# Side-chain swaps in a minibinder against a Bacillus ParB-like nuclease family protein

Target sequence: MKGRLMTIRLKQIVPIYTESISETVKKRMVRCIRNGGNLSKYLVLEKDPNHKRYYLLSGYVAYEAYKEAGLSTVDCIIKPFSDRTEQMVQLLQNMFHDSRSDWMGKSVFISTLLDKGTSIKEIAKRVGVKAKDLERYLLHPEIP

Starting binder: MSDIELTPEELKEIKEIMANLYRRYLKNAGKYGKKSKEEIIDMIADYFAKQHPQLSKESIIEFLKKQ

A model of the two together, with the target as the first chain:
């Protein structure tokens, strides 16, 4: 992973979307943090080139747990800013690899990438899925 | 300072995303006959109101009805 370890203020972290998270998993993480333990993974962020803020690319459940536990700062892996398209592709990769990702989130990101000019074939290649797996999220949500 | 600030450019981008999604769903729903215009608007507004607490569901519905 290309990035450097930095201590970041939680209020400077900006989630790109609101993820549906397991309350059970979050509550376990909160207990771990409050008991002085470390979570097994760092948050992965990209630094905004023009503002003092960081975009959250990975670790959404942990991020919510840190907030609930009341921490002001956390150690994070900071990557240089790529661009919005690359951020969306990375998040879409995570959504397809996470069984708890919701249908609407995938649909919105796929639709937005297409609107910005990325072809369905290129999205499929970069995300690591088949084009047909993306196409089901461009159809009416009740149609498999 | 507020934690829930949307810049004018961010708001414009969110509106464009919602409008394009609405048009895409409307086109696809016509193909399958499964969702009314009102159902599509409600589905999109429900999702985006949850994503952006600064926007009420009612305001999003009104915006989409004009698209």
């Amino acid at each position: 992973m290309k990035g450097r370890l930095m201590t970041i203020r939680l209020k400077q972290i900006v989630p790109i979307y609101t993820e549906s998270i397991s309350e059970t998993v979050k509550k376990r993480m909160v207990r771990c943090i409050r008991n002085g333990g470390n979570l097994s993974k760092y948050l992965v962020l990209e630094k905004d080139p023009n503002h003092k803020r960081y975009y959250l690319l990975s670790g959404y459940v942990a991020y919510e747990a840190y907030k609930e536990a009341g921490l002001s700062t956390v150690d994070c892996i900071i990557k240089p800013f790529s661009d919005r398209t690359e951020q969306m592709v990375q998040l879409l990769q995570n959504m397809f690899h996470d069984s708890r990702s919701d249908w609407m989130g995938k649909s919105v990101f796929i639709s937005t990438l297409l609107d910005k000019g990325t072809s369905i074939k290129e999205i499929a290649k970069r995300v690591g899925v088949k084009a047909k797996d993306l196409e089901r999220y461009l159809l009416h949500p009740e149609i498999p | 300072m507020s934690d829930i600030e949307l810049t004018p450019e961010e708001l414009k981008e969110i509106k464009e995303i919602m409008a394009n999604l609405y048009r895409r769903y409307l086109k696809n729903a016509g193909k399958y006959g499964k969702k009314s215009k009102e159902e599509i608007i409600d589905m999109i507004a429900d999702y985006f109101a949850k994503q952006h607490p600064q926007l009420s569901k009612e305001s999003i519905i009104e915006f989409l009805k004009k698209q």

All structures and binding effects here are computed predictions; none is measured.

## The binder's helices and the loop between them

Q: Valine in place of Lys35, with leucine in place of Met43, would impair recognition of the target. True?

A: True, predicted recognition is impaired, so the starting design remains the running best. Loop position 35 moves from target His140 to Ile143. In helix 2, position 43 trades target Pro141 for Met104, His140 and Ile143. The binder also shifts, and neither swap can be blamed alone.

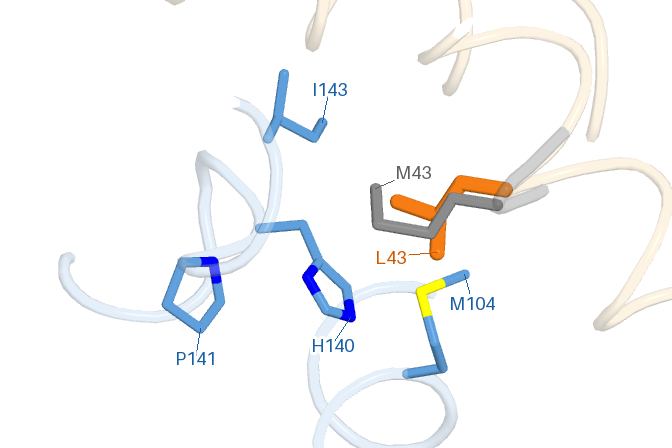
Leucine (new, orange) in place of Met43 (old, gray), with target Met104, His140, Pro141 and Ile143 (blue). In every panel, a dashed line is a polar contact in that particular model; the text follows the consensus of the predictions, so the two can differ.

Q: Is phenylalanine in place of Lys35 something I'd regret ordering?

A: Not really; predicted binding is about unchanged. The ring rests on target Leu139 instead of His140, with no evident benefit. Lys35 stays.

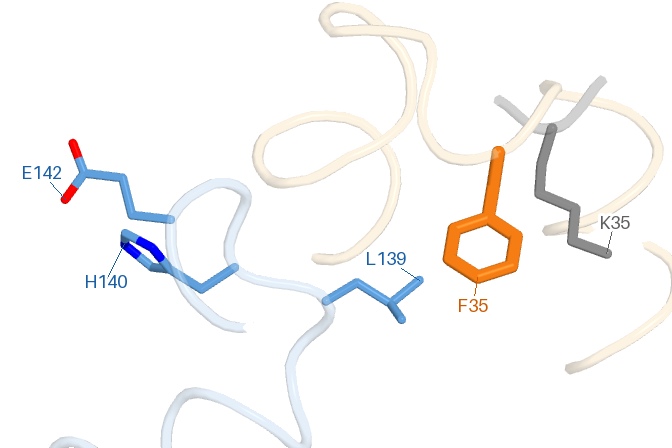
Phenylalanine in place of Lys35, with target Leu139, His140 and Glu142.

Q: Stronger or weaker binding: tryptophan in place of Glu13, with arginine in place of Tyr25?

A: Far weaker, as modelled, and the mutant is dropped. No reliable bound arrangement emerges. In helix 1, Tyr25 had lain against target Trp103 and hydrogen-bonded to Ser107, a site that may resist charge, though the bulky Trp13 could also matter.

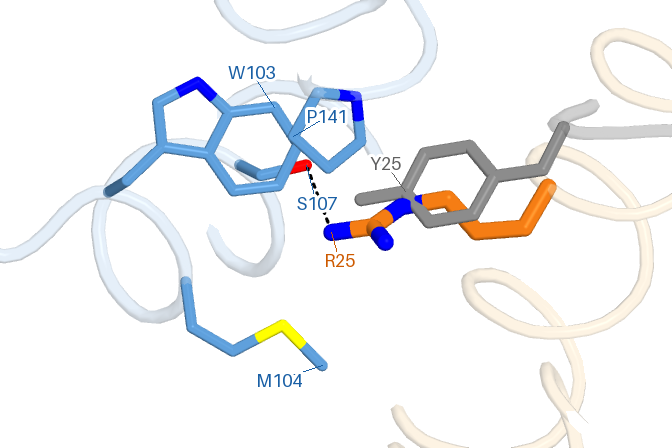
Arginine in place of Tyr25, with target Trp103, Met104 and Ser107.

Q: Would tyrosine in place of Ile17, with arginine in place of Tyr47, bind any differently from the running best?

A: Yes, far more weakly in prediction, with no dependable placement; neither is kept. Ile17 had touched target Thr112, while Tyr47 covered target Met104, Gly105 and Val108. Crowding at the first site or charge on the nonpolar second could be responsible.

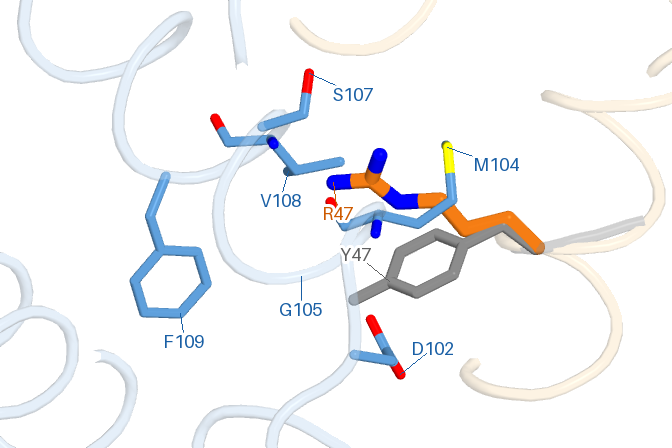
Arginine in place of Tyr47, overlaid on the earlier pose, with target Met104, Gly105 and Val108.

Q: What's the likely effect of tryptophan in place of both Ile17 and Met43, glycine in place of Lys34, and methionine in place of Phe48?

A: A large predicted loss in binding, so all are discarded. Ile17, Met43 and Phe48 had met target Thr112, Pro141 and Val108, respectively. Two tryptophans may not fit, but the mutant's placement is too uncertain to tell.

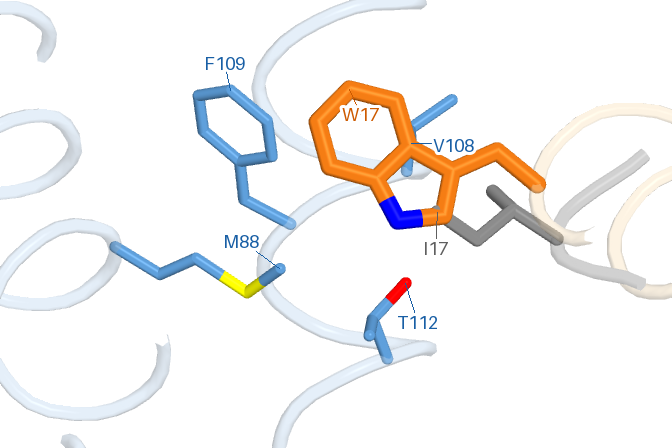
Tryptophan in place of Ile17, with target Val108, Phe109 and Thr112.

Q: Can you tell me how binding shifts, if at all, with leucine in place of Lys35?

A: Predicted binding doesn't appreciably shift, and Lys35 stays. Like phenylalanine, leucine leaves target His140 for Leu139, suggesting that nonpolar contact here adds little.

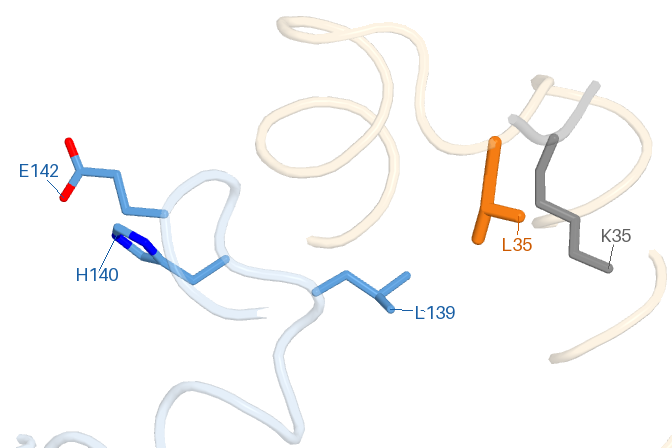
Leucine in place of Lys35, with target Leu139, His140 and Glu142.

Q: Leucine in place of Tyr25 would impair recognition. True?

A: Not true; predicted recognition holds about steady. Leucine loses the hydrogen bond to target Ser107 and only grazes Trp103. New contacts may compensate: binder Ile4 reaches target Val14 and Arg53, and binder Tyr47 hydrogen-bonds to target Thr18's backbone. The running best keeps Tyr25.

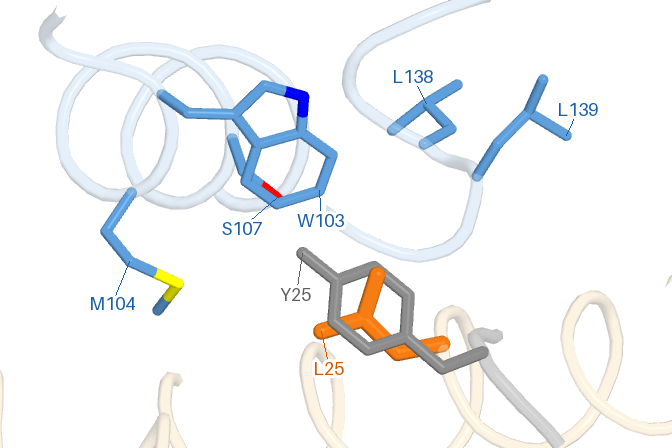
Leucine in place of Tyr25, with target Trp103, Ser107 and Leu139.

## The binder's N-terminal loop and helix 1

Q: Would I regret ordering tyrosine in place of Ile4?

A: No, it improves predicted binding and becomes the running best. Ile4 had no consistent partner, whereas tyrosine lies against target Val14 and Pro15, plausibly anchoring the loop with its broad ring. The binder shifts, bringing its Leu6 and Glu10 against target Ile16, although Glu10 nears the like-charged target Asp48 and binder Asn20 loses its hydrogen bond to target Asp115.

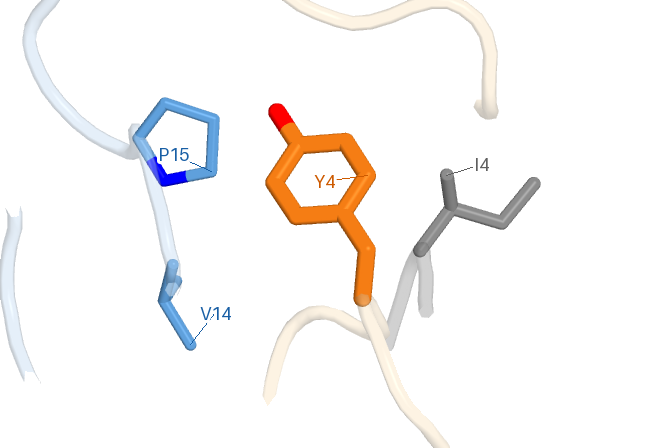
Tyrosine in place of Ile4, the old binder overlaid on the new pose, with target Val14 and Pro15.

Q: Pick the word for binding with asparagine in place of Met1 and aspartate in place of Glu10: stronger or weaker?

A: Stronger, by prediction, and both carry forward. The shorter Asp10 keeps the salt bridge to target Arg53 but gives up target Ile16, Tyr55 and Arg84. It also escapes target Asp48, perhaps easing repulsion. Asn1 merely brushes target Lys67, but its share cannot be separated.

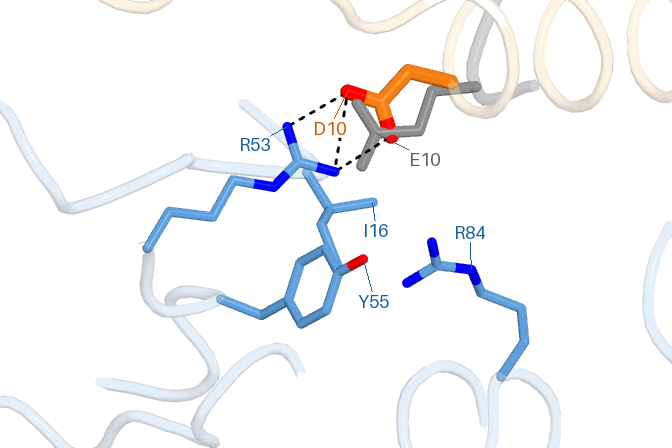
Aspartate in place of Glu10, with target Ile16, Arg53, Tyr55 and Arg84.

Q: Would methionine in place of Glu13 make the binder bind any differently?

A: Yes, more weakly as modelled, so Glu13 stays. Methionine touches target Ile16, Tyr17 and Arg84 but cannot make glutamate's salt bridge to that arginine. Charge pairing seems worth more here than added nonpolar contact.

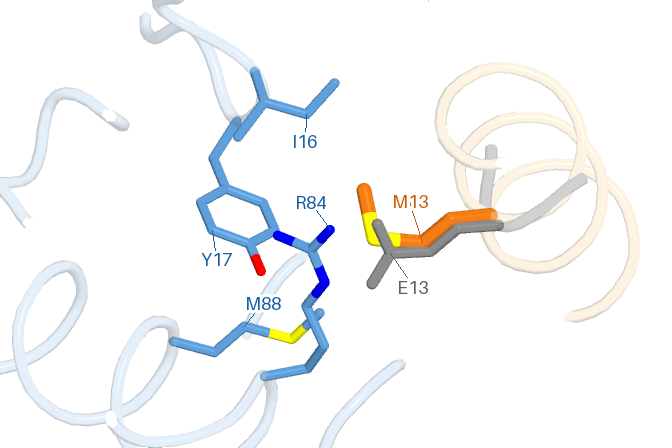
Methionine in place of Glu13, with target Ile16, Tyr17 and Arg84.

Q: What's the likely effect of lysine in place of both Tyr4 and Glu13, and phenylalanine in place of both Ile17 and Tyr25?

A: A large computed loss in binding, with no trustworthy complex; none is kept. Lys13 may repel target Arg84, Lys4 lacks the ring that covered target Val14 and Pro15, and Phe25 has no hydroxyl for target Ser107. Any of the swaps could contribute.

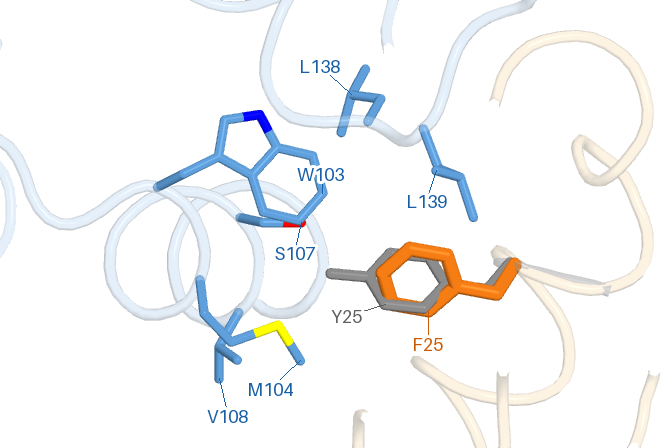
Phenylalanine in place of Tyr25, overlaid on the earlier pose, with target Trp103, Met104 and Ser107.

## Both helices and their flanking loops

Q: How does binding shift, if at all, with phenylalanine in place of Ala29?

A: Essentially no shift is predicted, and the swap is set aside. In helix 1, alanine scarcely reaches target Leu139, while the ring meets target Trp103 and Pro141. The contacts don't explain why this brings no gain.

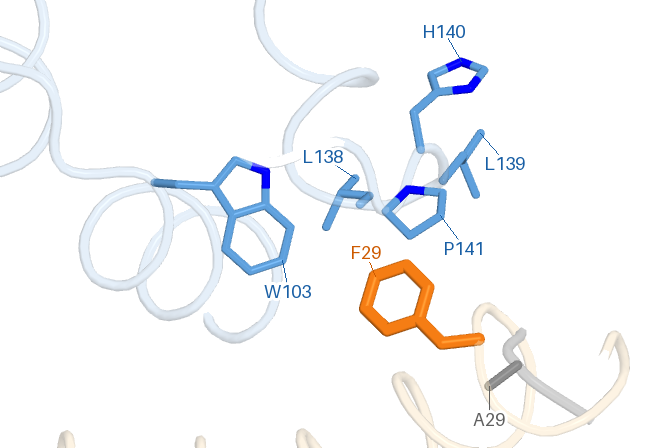
Phenylalanine in place of Ala29, with target Trp103, Leu139 and Pro141.

Q: Histidine in place of Lys50 would impair recognition. True?

A: Not true; modelled recognition stays about level, and Lys50 remains. Neither residue at this helix 2 position holds a lasting contact with the target, which probably explains the indifference.

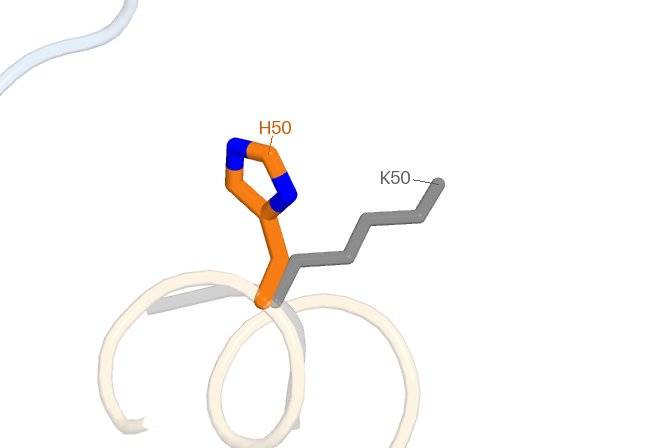
Histidine in place of Lys50, with no target residue near enough to draw.

Q: Would I regret ordering isoleucine in place of Thr7, lysine in place of Tyr25, and leucine in place of both Lys34 and Lys35?

A: Probably; predicted binding gets far worse, and the mutant, which finds no convincing fit, is dropped. Tyr25 had nestled against target Trp103, Met104 and Leu139. As with arginine, positive charge may suit this nonpolar patch poorly, though neither swap is tested alone.

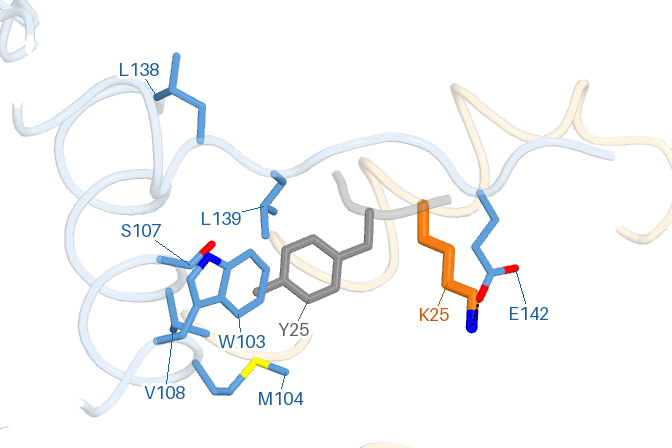
Lysine in place of Tyr25, with target Trp103, Met104 and Leu139.

Q: Stronger or weaker: asparagine in place of Asp3, isoleucine in place of Thr7, phenylalanine in place of Ala29, and tyrosine in place of His52?

A: Stronger, in prediction, making this the running best. Ile7 keeps threonine's contact with target His51 and adds Arg53. Phe29 spreads over target Trp103, Leu138, Leu139 and Pro141, while binder Asn3 and Tyr52 only skim the surface. Binder Gln51 gains a hydrogen bond to target Ile16's backbone. Broader packing may help, but Phe29 alone was neutral, so credit belongs to the combination.

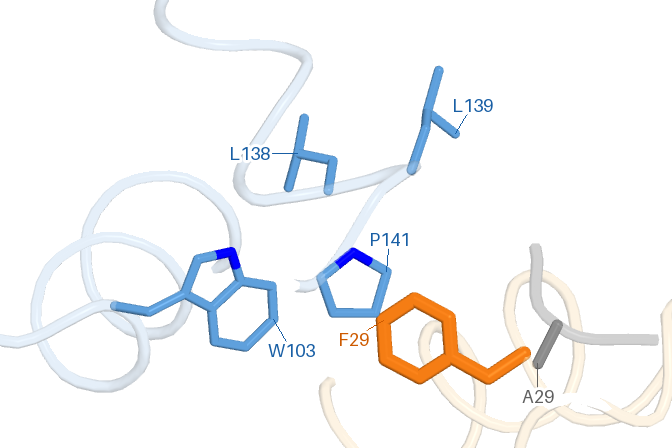
Phenylalanine in place of Ala29, with target Trp103, Leu138, Leu139 and Pro141.

Q: Would binding differ with histidine in place of Tyr4, arginine in place of Glu13, threonine in place of Arg24, and leucine in place of Tyr47?

A: Yes, it is predicted to be far weaker, with no reliable docking, and the running best stands. Threonine cannot replace Arg24's salt bridge to target Asp115 and may not reach its hydrogen-bond partner, target Ser111. Arg13 may repel target Arg84, and both tyrosines become smaller residues. These causes cannot be disentangled.

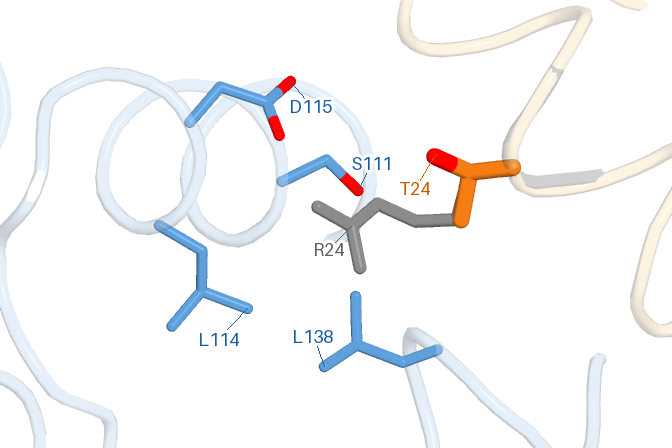
Threonine in place of Arg24, overlaid on the earlier pose, with target Ser111 and Asp115.

## What this target wants

The overall best carries Asn1, Asn3, Tyr4, Ile7, Asp10, Phe29 and Tyr52. Its interface is confidently modelled, and its predicted binding is far better than the starting design's.

Its sequence: NSNYELIPEDLKEIKEIMANLYRRYLKNFGKYGKKSKEEIIDMIADYFAKQYPQLSKESIIEFLKKQ

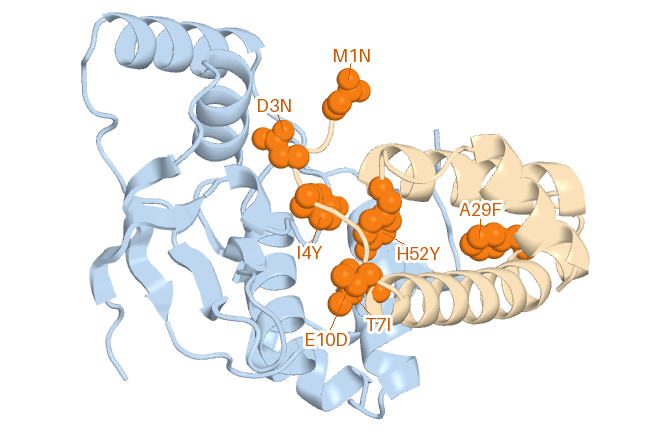
The whole final complex, target pale blue and binder pale orange, with changed side chains as orange spheres.

The predictions favor an aromatic ring at binder position 4, against target Val14 and Pro15, and an acid at 13, paired with target Arg84. Single swaps support both.

Less directly, they favor a short acid at 10 for target Arg53, arginine at 24 for target Ser111 and Asp115, and glutamine at 51 for hydrogen bonds to target Ile16 and Thr18. Nonpolar or aromatic side chains at binder positions 21, 25, 29, 43, 47 and 48 cover the patch around target Trp103, Met104 and Val108. Position 35 tolerates leucine or phenylalanine, and 50 histidine, without gain.

The predictions argue against positive charge at binder positions 13, 25 or 47, and against aromatic bulk in place of Ile17, although each warning comes from mutants with several swaps.